Client: The target is aq_532, an uncharacterized protein from Aquifex aeolicus. What is its site like?

Consultant: It is almost entirely helical. Every structure and outcome we discuss is a computed prediction, untested by experiment.

Client: The target sequence is: SDYLLRAESLFSQLKDANAKEETPYLYGKVKGYYEAIKLYAVEYKEDRIKTLFTLMSKNTKKAVRGAYTEREPLTELITFEPRVYFEEYCDGIMDECFYEKHYEKEKFIELVDYFSLKRRVEFLRNHEGKYCAPFDFGMAEALFNAVSLELMQEKPDEKVLIALREKLEPILVMAEEKLRYAMKKELPCYRNRLSEHIGYWKP

The starting antibody Fv is: VH: QVTLKESGPTLVKPTQTLTLTCTFSGFSLSTFGMGVAWIRQPPGKALEWLAHIYWDDEEDYYPALKNRLTITKDTSKNQVVLTMTNMDPVDTATYYCARIEGYYDSSGPFDYWGQGTLVTVSS VL: EIVLTQSPDFQSVTPKEKVTITCRASQSIGDYIHWYQQKPDQYPKLLIKYASESISGVPSRFSGSGSGTDFTLTINSLEAEDAATYYCQQSYSWPYTFGQGTKVEIK

Computed backbone of the complex, before any changes:
Amino acid sequence: SDYLLRAESLFSQLKDANAKEETPYLYGKVKGYYEAIKLYAVEYKEDRIKTLFTLMSKNTKKAVRGAYTEREPLTELITFEPRVYFEEYCDGIMDECFYEKHYEKEKFIELVDYFSLKRRVEFLRNHEGKYCAPFDFGMAEALFNAVSLELMQEKPDEKVLIALREKLEPILVMAEEKLRYAMKKELPCYRNRLSEHIGYWKP
Amino acid sequence: QVTLKESGPTLVKPTQTLTLTCTFSGFSLSTFGMGVAWIRQPPGKALEWLAHIYWDDEEDYYPALKNRLTITKDTSKNQVVLTMTNMDPVDTATYYCARIEGYYDSSGPFDYWGQGTLVTVSS
Amino acid sequence: EIVLTQSPDFQSVTPKEKVTITCRASQSIGDYIHWYQQKPDQYPKLLIKYASESISGVPSRFSGSGSGTDFTLTINSLEAEDAATYYCQQSYSWPYTFGQGTKVEIK
Repeated sequence: SDYLLRAESLFSQLKDANAKEETPYLYGKVKGYYEAIKLYAVEYKEDRIKTLFTLMSKNTKKAVRGAYTEREPLTELITFEPRVYFEEYCDGIMDECFYEKHYEKEKFIELVDYFSLKRRVEFLRNHEGKYCAPFDFGMAEALFNAVSLELMQEKPDEKVLIALREKLEPILVMAEEKLRYAMKKELPCYRNRLSEHIGYWKP
Repeated sequence: QVTLKESGPTLVKPTQTLTLTCTFSGFSLSTFGMGVAWIRQPPGKALEWLAHIYWDDEEDYYPALKNRLTITKDTSKNQVVLTMTNMDPVDTATYYCARIEGYYDSSGPFDYWGQGTLVTVSS
Repeated sequence: EIVLTQSPDFQSVTPKEKVTITCRASQSIGDYIHWYQQKPDQYPKLLIKYASESISGVPSRFSGSGSGTDFTLTINSLEAEDAATYYCQQSYSWPYTFGQGTKVEIK
């Protein structure tokens, strides 16, 4: 319960800085971490709450700074990189052998469709999601980070993973729809920002 | 266990640049949530926070001194460096480095302090 | 910036008596207040974090209370070794600030 008092402090700081309007991506990210913390509070996972709260606090400070400096950086993306291994299968006579690819924690990866989530979040991150769907993208990115952190645990919690995925999916869809619309209509958030970002083939 | 120690010149002339190094042990700035701050105390006066830097390279400065301060870290050496330009006699103070315990909340207290180093600014 | 005003500035107290030091913030800061002890010619030492949370190794006679704008550090039975200057410090918002200090002496 003490995290609630400190979370109210953080939201007061965001309100004082008008972060919802000035730094909507970071504001969304703070909200996403808060939603993840609330899911863990139901399961009484104090250590995971502390880790997520540290991220929430840091992103709050970045949002407040960004509101005053009119700059809003992308912040952390946390990805789980499972080990890959191969199982060899041979028939009883040993005439033919073939290989089957496996991942560590494969059951949990499949439970949340992790590789799909990763690709979708990375697409938004690399294609102006911060500008065209800042709040939804920020919130989705934080919830995705919470999924990654859970998968990194020695024993991932299935109930938490399901809850995180259920909260993440609609937010991610909304961010994707906003970006797709902006691309189709060539809105300033997409069009103008392409010329400001390096990395596409045209210098 | 956890220790911090400040090093650098104890006498500086007006307009010179002060460079102070904080060397610490018992923790690392690669550890999630950790930070190091610089705080000064003019003789007989209250403590004054100057700057801090965190494990993720985020740095903040006291606004009135922002243009005079630079904080950097070398995680491999367990060192944090404060540079303060255009020193003036009013900057005479004991300078401390301290750890910020930010695992639970990055706005945590200064839980371990160095012994401090007195820097006198005089011609 | 948030101003912390301590009261009293100075206090001379008979051993074994109760000492009360207050810190008032210029705006609500939740429980983001921390208390430090600084003995003469020494570095500050953290006594209480987050208004009331105890620190390992700090004698139990030290306690803190309050939230919002009004905070109190209490020394229930003053010992000779407690003669020091005490500071409150807020970490609610940047820049972080300290109170002006309260000097406690043994009478």

Numbering is sequential along each chain. Can a variant with VL I29→F and VL Y92→E out-bind the start in the predictions?

Consultant: No, they tie, and poorly. Neither settles into a reliable pose, so the start remains the parent sequence, the best design so far.

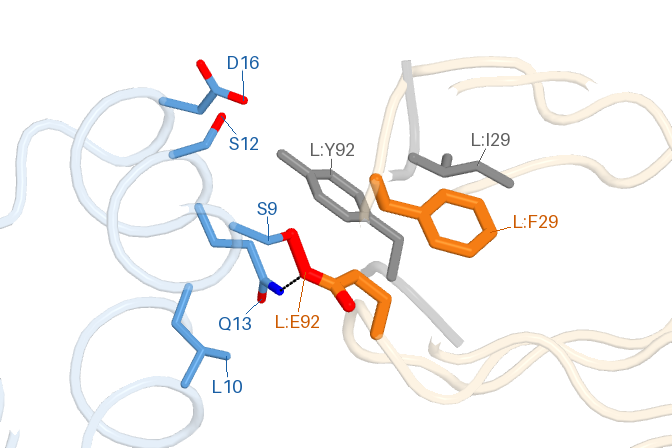
VL I29→F and Y92→E, old side chains gray and new orange, with target S9, L10, S12, Q13 and D16 in blue. The close-ups each come from a single predicted structure, whose polar contacts are dashed; a bond that most other predictions lack is treated as absent in the text.

Client: Claim: VH K66→E, VH S107→T and VL D31→T leave predicted binding about the same. True or false?

Consultant: True. Placement is still uncertain, and the edits are dropped.

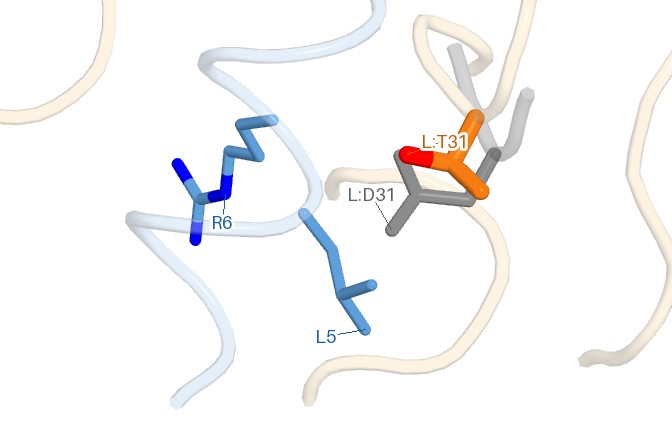
VL D31→T with target L5 and R6.

Client: Is predicted binding lower or higher with just VH K66→E and VL D31→T?

Consultant: Neither. Again there is no dependable interface to interpret, and nothing is kept.

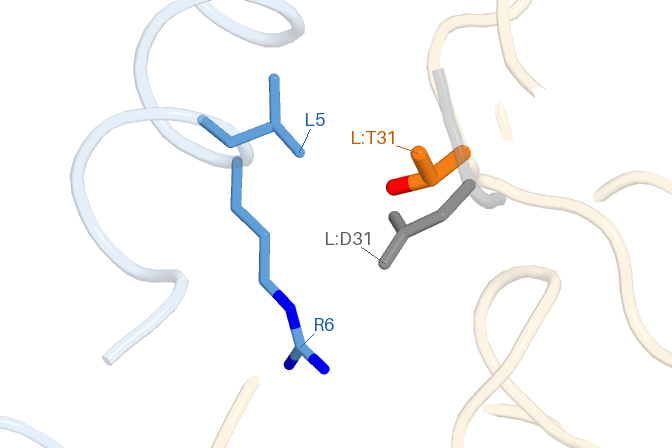
VL D31→T beside target L5 and R6.

Client: Can VH E58→D with VL D31→T beat the parent sequence?

Consultant: Yes, predicted binding is far better, and both edits carry forward. A defined pose appears, with VH D58 in CDR-H2 lying against target K58 and K62 and forming salt bridges to target K58 and R65. VL T31 in CDR-L1 makes no lasting contact. The shorter acid may fit this basic patch better, though it is never tried alone.

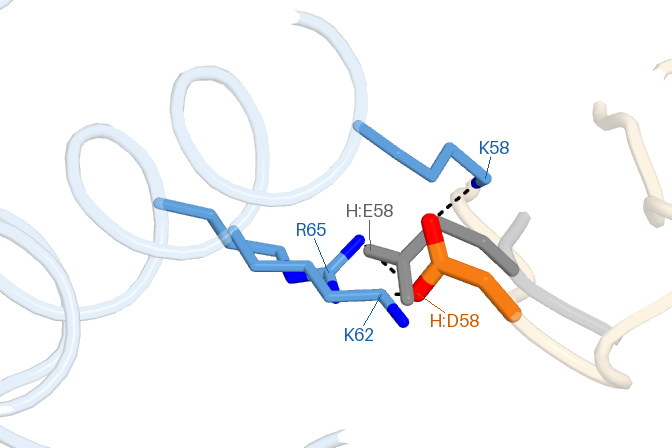
VH E58→D with target K58, K62 and R65.

Client: Claim: the VH H52→D variant and the new parent sequence bind about equally. True or false?

Consultant: False; it is predicted to bind far worse and is dropped. Either side chain only grazes target K61. VH D60 gains a salt bridge to that lysine, but VH Y54 and W55 lose their packing against target K58 and T54. The added acid may unsettle CDR-H2 in this background.

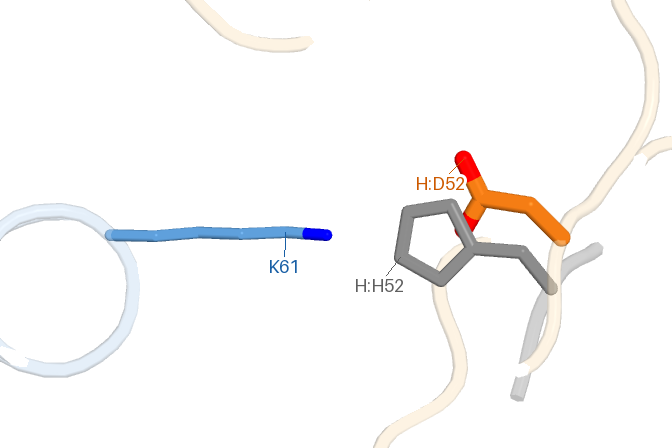
VH H52→D with target K61.

Client: Is modelled binding lower or higher after VH S107→M and VL T31→N?

Consultant: Much lower, so neither stays. In CDR-H3, serine brushes target K61, while methionine also reaches target L10, Q13 and S57, all loosely. VL N31 skims target R6 and S9. Target K61 gains salt bridges, but VH Y54 and W55 again lose packing, which may outweigh them.

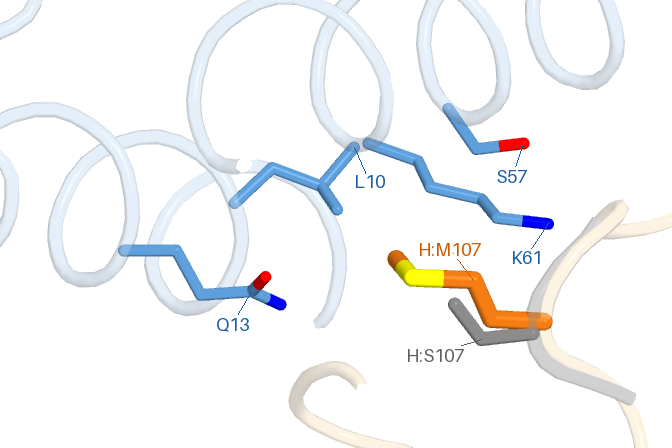
VH S107→M with target L10, Q13, S57 and K61.

Client: Can VH K66→E, VH Y112→S and VL S93→L improve predicted binding?

Consultant: No, this round is a tie, and the parent sequence stands. Neither VH position engages the target, before or after. In CDR-L3, leucine rests against target Y68 where serine had no stable partner, and VL W94 gains packing too. Lost contacts at VH Y54, W55 and D56 may cancel those gains.

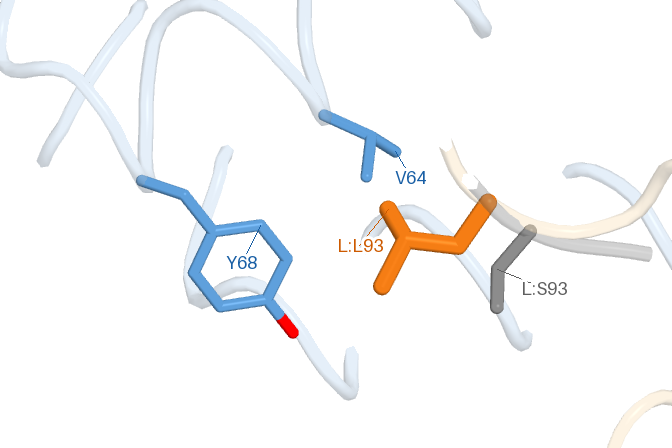
VL S93→L with target V64 and Y68.

Client: Claim: VH K66→E with VL S93→T makes little difference. True or false?

Consultant: False; predicted binding is worse, and both are discarded. The VH framework position stays out of contact, VL T93 just reaches target V64, and VL W94 gains packing against target Y68. These contacts don't explain the decline.

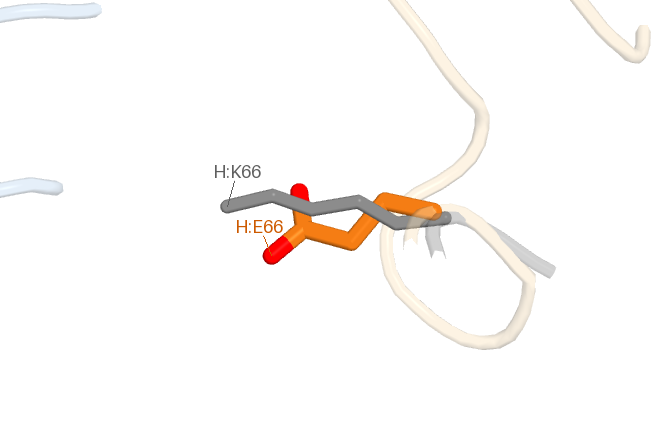
VH K66→E, with no target residue close enough to draw.

Client: Is expected binding lower or higher after VH G102→A, VH S107→Q and VL S28→R?

Consultant: Much lower, so the parent sequence stays. Beforehand, VH G102 and S107 lightly touch target T54 and K61, respectively, and VL S28 has no regular partner. Afterwards there is no trustworthy pose, so contacts cannot assign blame.

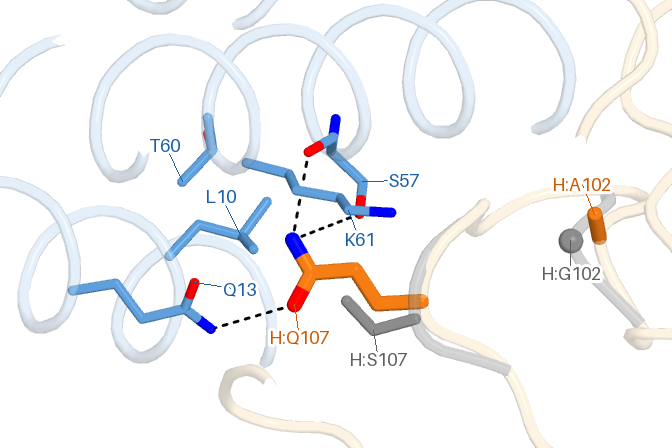
VH G102→A and S107→Q with target L10, Q13, S57, T60 and K61.

Client: Can a variant with VH S106→A, VH S107→Q and VL S93→Y out-bind the parent sequence?

Consultant: Yes, it is predicted to, and all three carry forward. VH A106 gives up serine's side-chain hydrogen bonds, but keeps its backbone bond to target S57 and nestles against target S57 and K58. The longer VH Q107 hydrogen-bonds to target Q13 and the backbone of target S57. VL Y93 packs against target V64, which serine did not. Both CDR3 loops seem to fit better, though the credit cannot be divided.

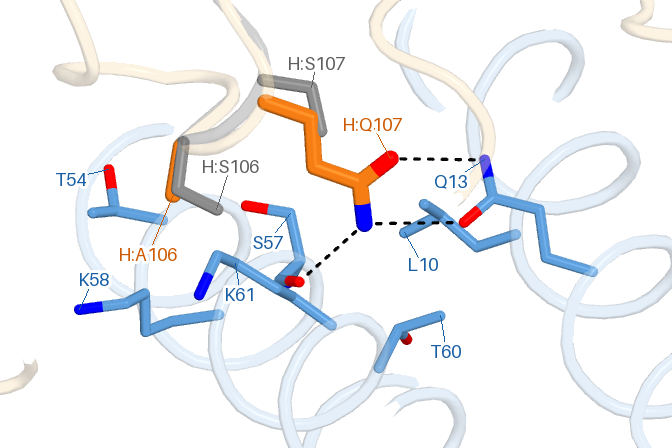
VH S106→A and S107→Q with target residues including Q13, S57 and K58.

Client: Claim: VH K66→E with the reversions VH A106→S and VL Y93→S leaves binding about equal. True or false?

Consultant: False; modelled binding is far worse, and none stays. VH S106 regains its hydrogen bonds, but VL S93 loses target V64. Also gone are the VH D58 salt bridge to target R65 and VH W55 packing against target T54. The restored bonds apparently cannot compensate.

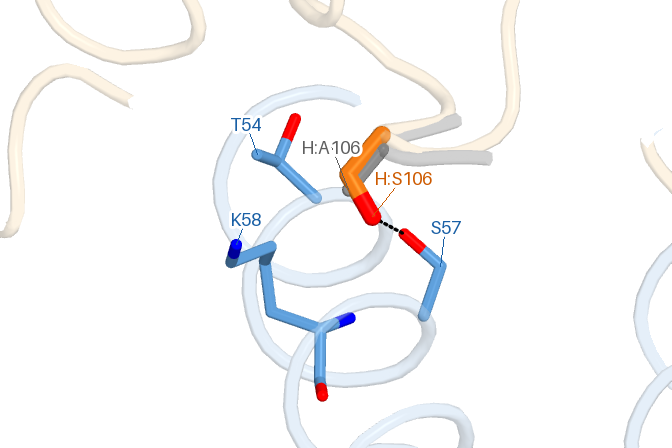
VH A106→S with target T54, S57 and K58.

Client: Is predicted binding lower or higher after VH H52→D and G102→A plus VL T31→N, I55→T and Y96→W?

Consultant: Higher, and this becomes the parent sequence. VH D52 replaces histidine's hydrogen bond to target K61 with a salt bridge, while VL W96 presses against that lysine, which tyrosine only grazed. VH A102, like glycine, hardly meets target T54, and VL positions 31 and 55 stay unengaged. VH H52→D alone was very costly earlier, so its effect may depend on its neighbours, or the other edits may offset it.

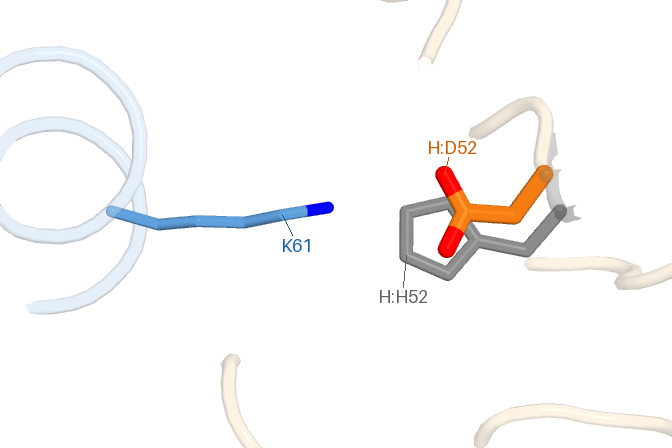
VH H52→D beside target K61.

Client: Can the VL Y93→I variant out-bind that parent sequence?

Consultant: No, the prediction is a tie, so tyrosine stays. Isoleucine keeps target V64 and trades target D16 and A17 for Y68. A salt bridge to target K61 shifts from VH D52 to VH D58. Either bulky side chain seems adequate here.

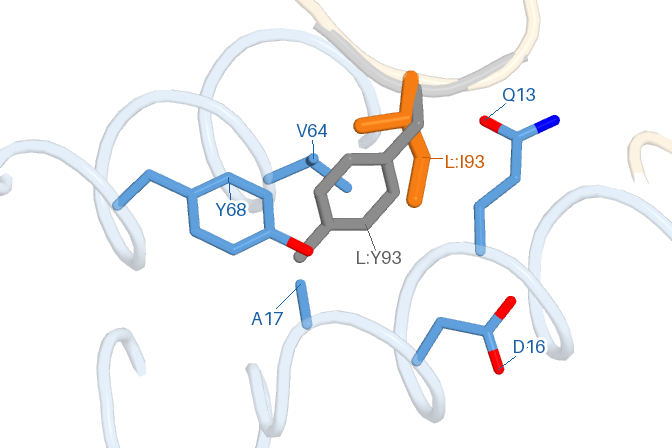
VL Y93→I with target Q13, D16, A17, V64 and Y68.

Client: Claim: VH D60→Q, VL Q27→K and VL Y32→L leave predicted binding about equal. True or false?

Consultant: True, and they are not kept. VH Q60 loses aspartate's salt bridges to target K61 and R65, but hydrogen-bonds to that arginine and still lies against it. VL K27 loses a faint contact with target D16, and VL L32 meets target Q13 instead of S9. New CDR-H3 contacts with target R6, L10 and S57 may balance the losses.

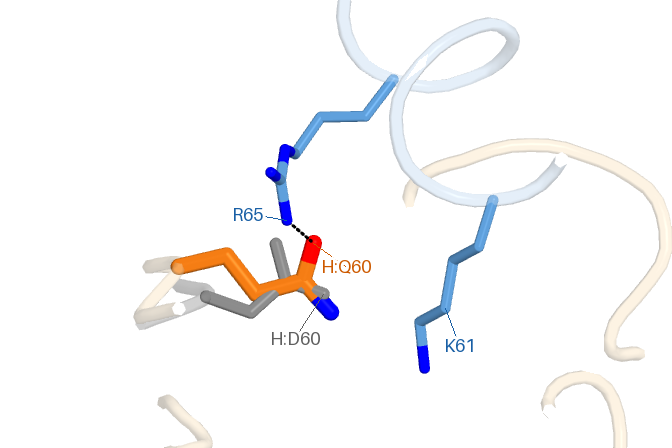
VH D60→Q with target K61 and R65.

Client: Which design is best overall?

Consultant: The one from round twelve, predicted to bind far better than the start, with a confidently modelled interface. It carries VH H52→D, E58→D, G102→A, S106→A and S107→Q, plus VL D31→N, I55→T, S93→Y and Y96→W.

Its sequence is: VH: QVTLKESGPTLVKPTQTLTLTCTFSGFSLSTFGMGVAWIRQPPGKALEWLADIYWDDDEDYYPALKNRLTITKDTSKNQVVLTMTNMDPVDTATYYCARIEAYYDAQGPFDYWGQGTLVTVSS VL: EIVLTQSPDFQSVTPKEKVTITCRASQSIGNYIHWYQQKPDQYPKLLIKYASESTSGVPSRFSGSGSGTDFTLTINSLEAEDAATYYCQQSYYWPWTFGQGTKVEIK

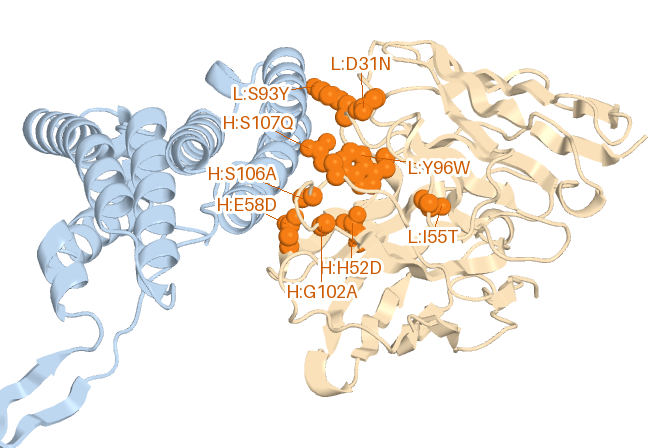
The final complex, target pale blue and binder pale orange, with side chains that differ from the start as orange spheres.

Client: So what does this target want from a binder?

Consultant: The predictions favor an acidic CDR-H2 facing target K58, K61, K62 and R65, with aspartates at VH 56 and 58 and, in the final background, VH 52. The charge at VH 60 looks more negotiable. Aromatic VH Y54, VH W55 and VL W96 pack against the lysines, while VH Y104 and D105 hold target R6.

They also favor a combination of small alanine at VH 106, hydrogen-bonding glutamine at VH 107, and a bulky side chain at VL 93 against target V64. Avoid gaining salt bridges at the expense of VH Y54 and W55 packing, or assuming that an edit behaves alike in every background.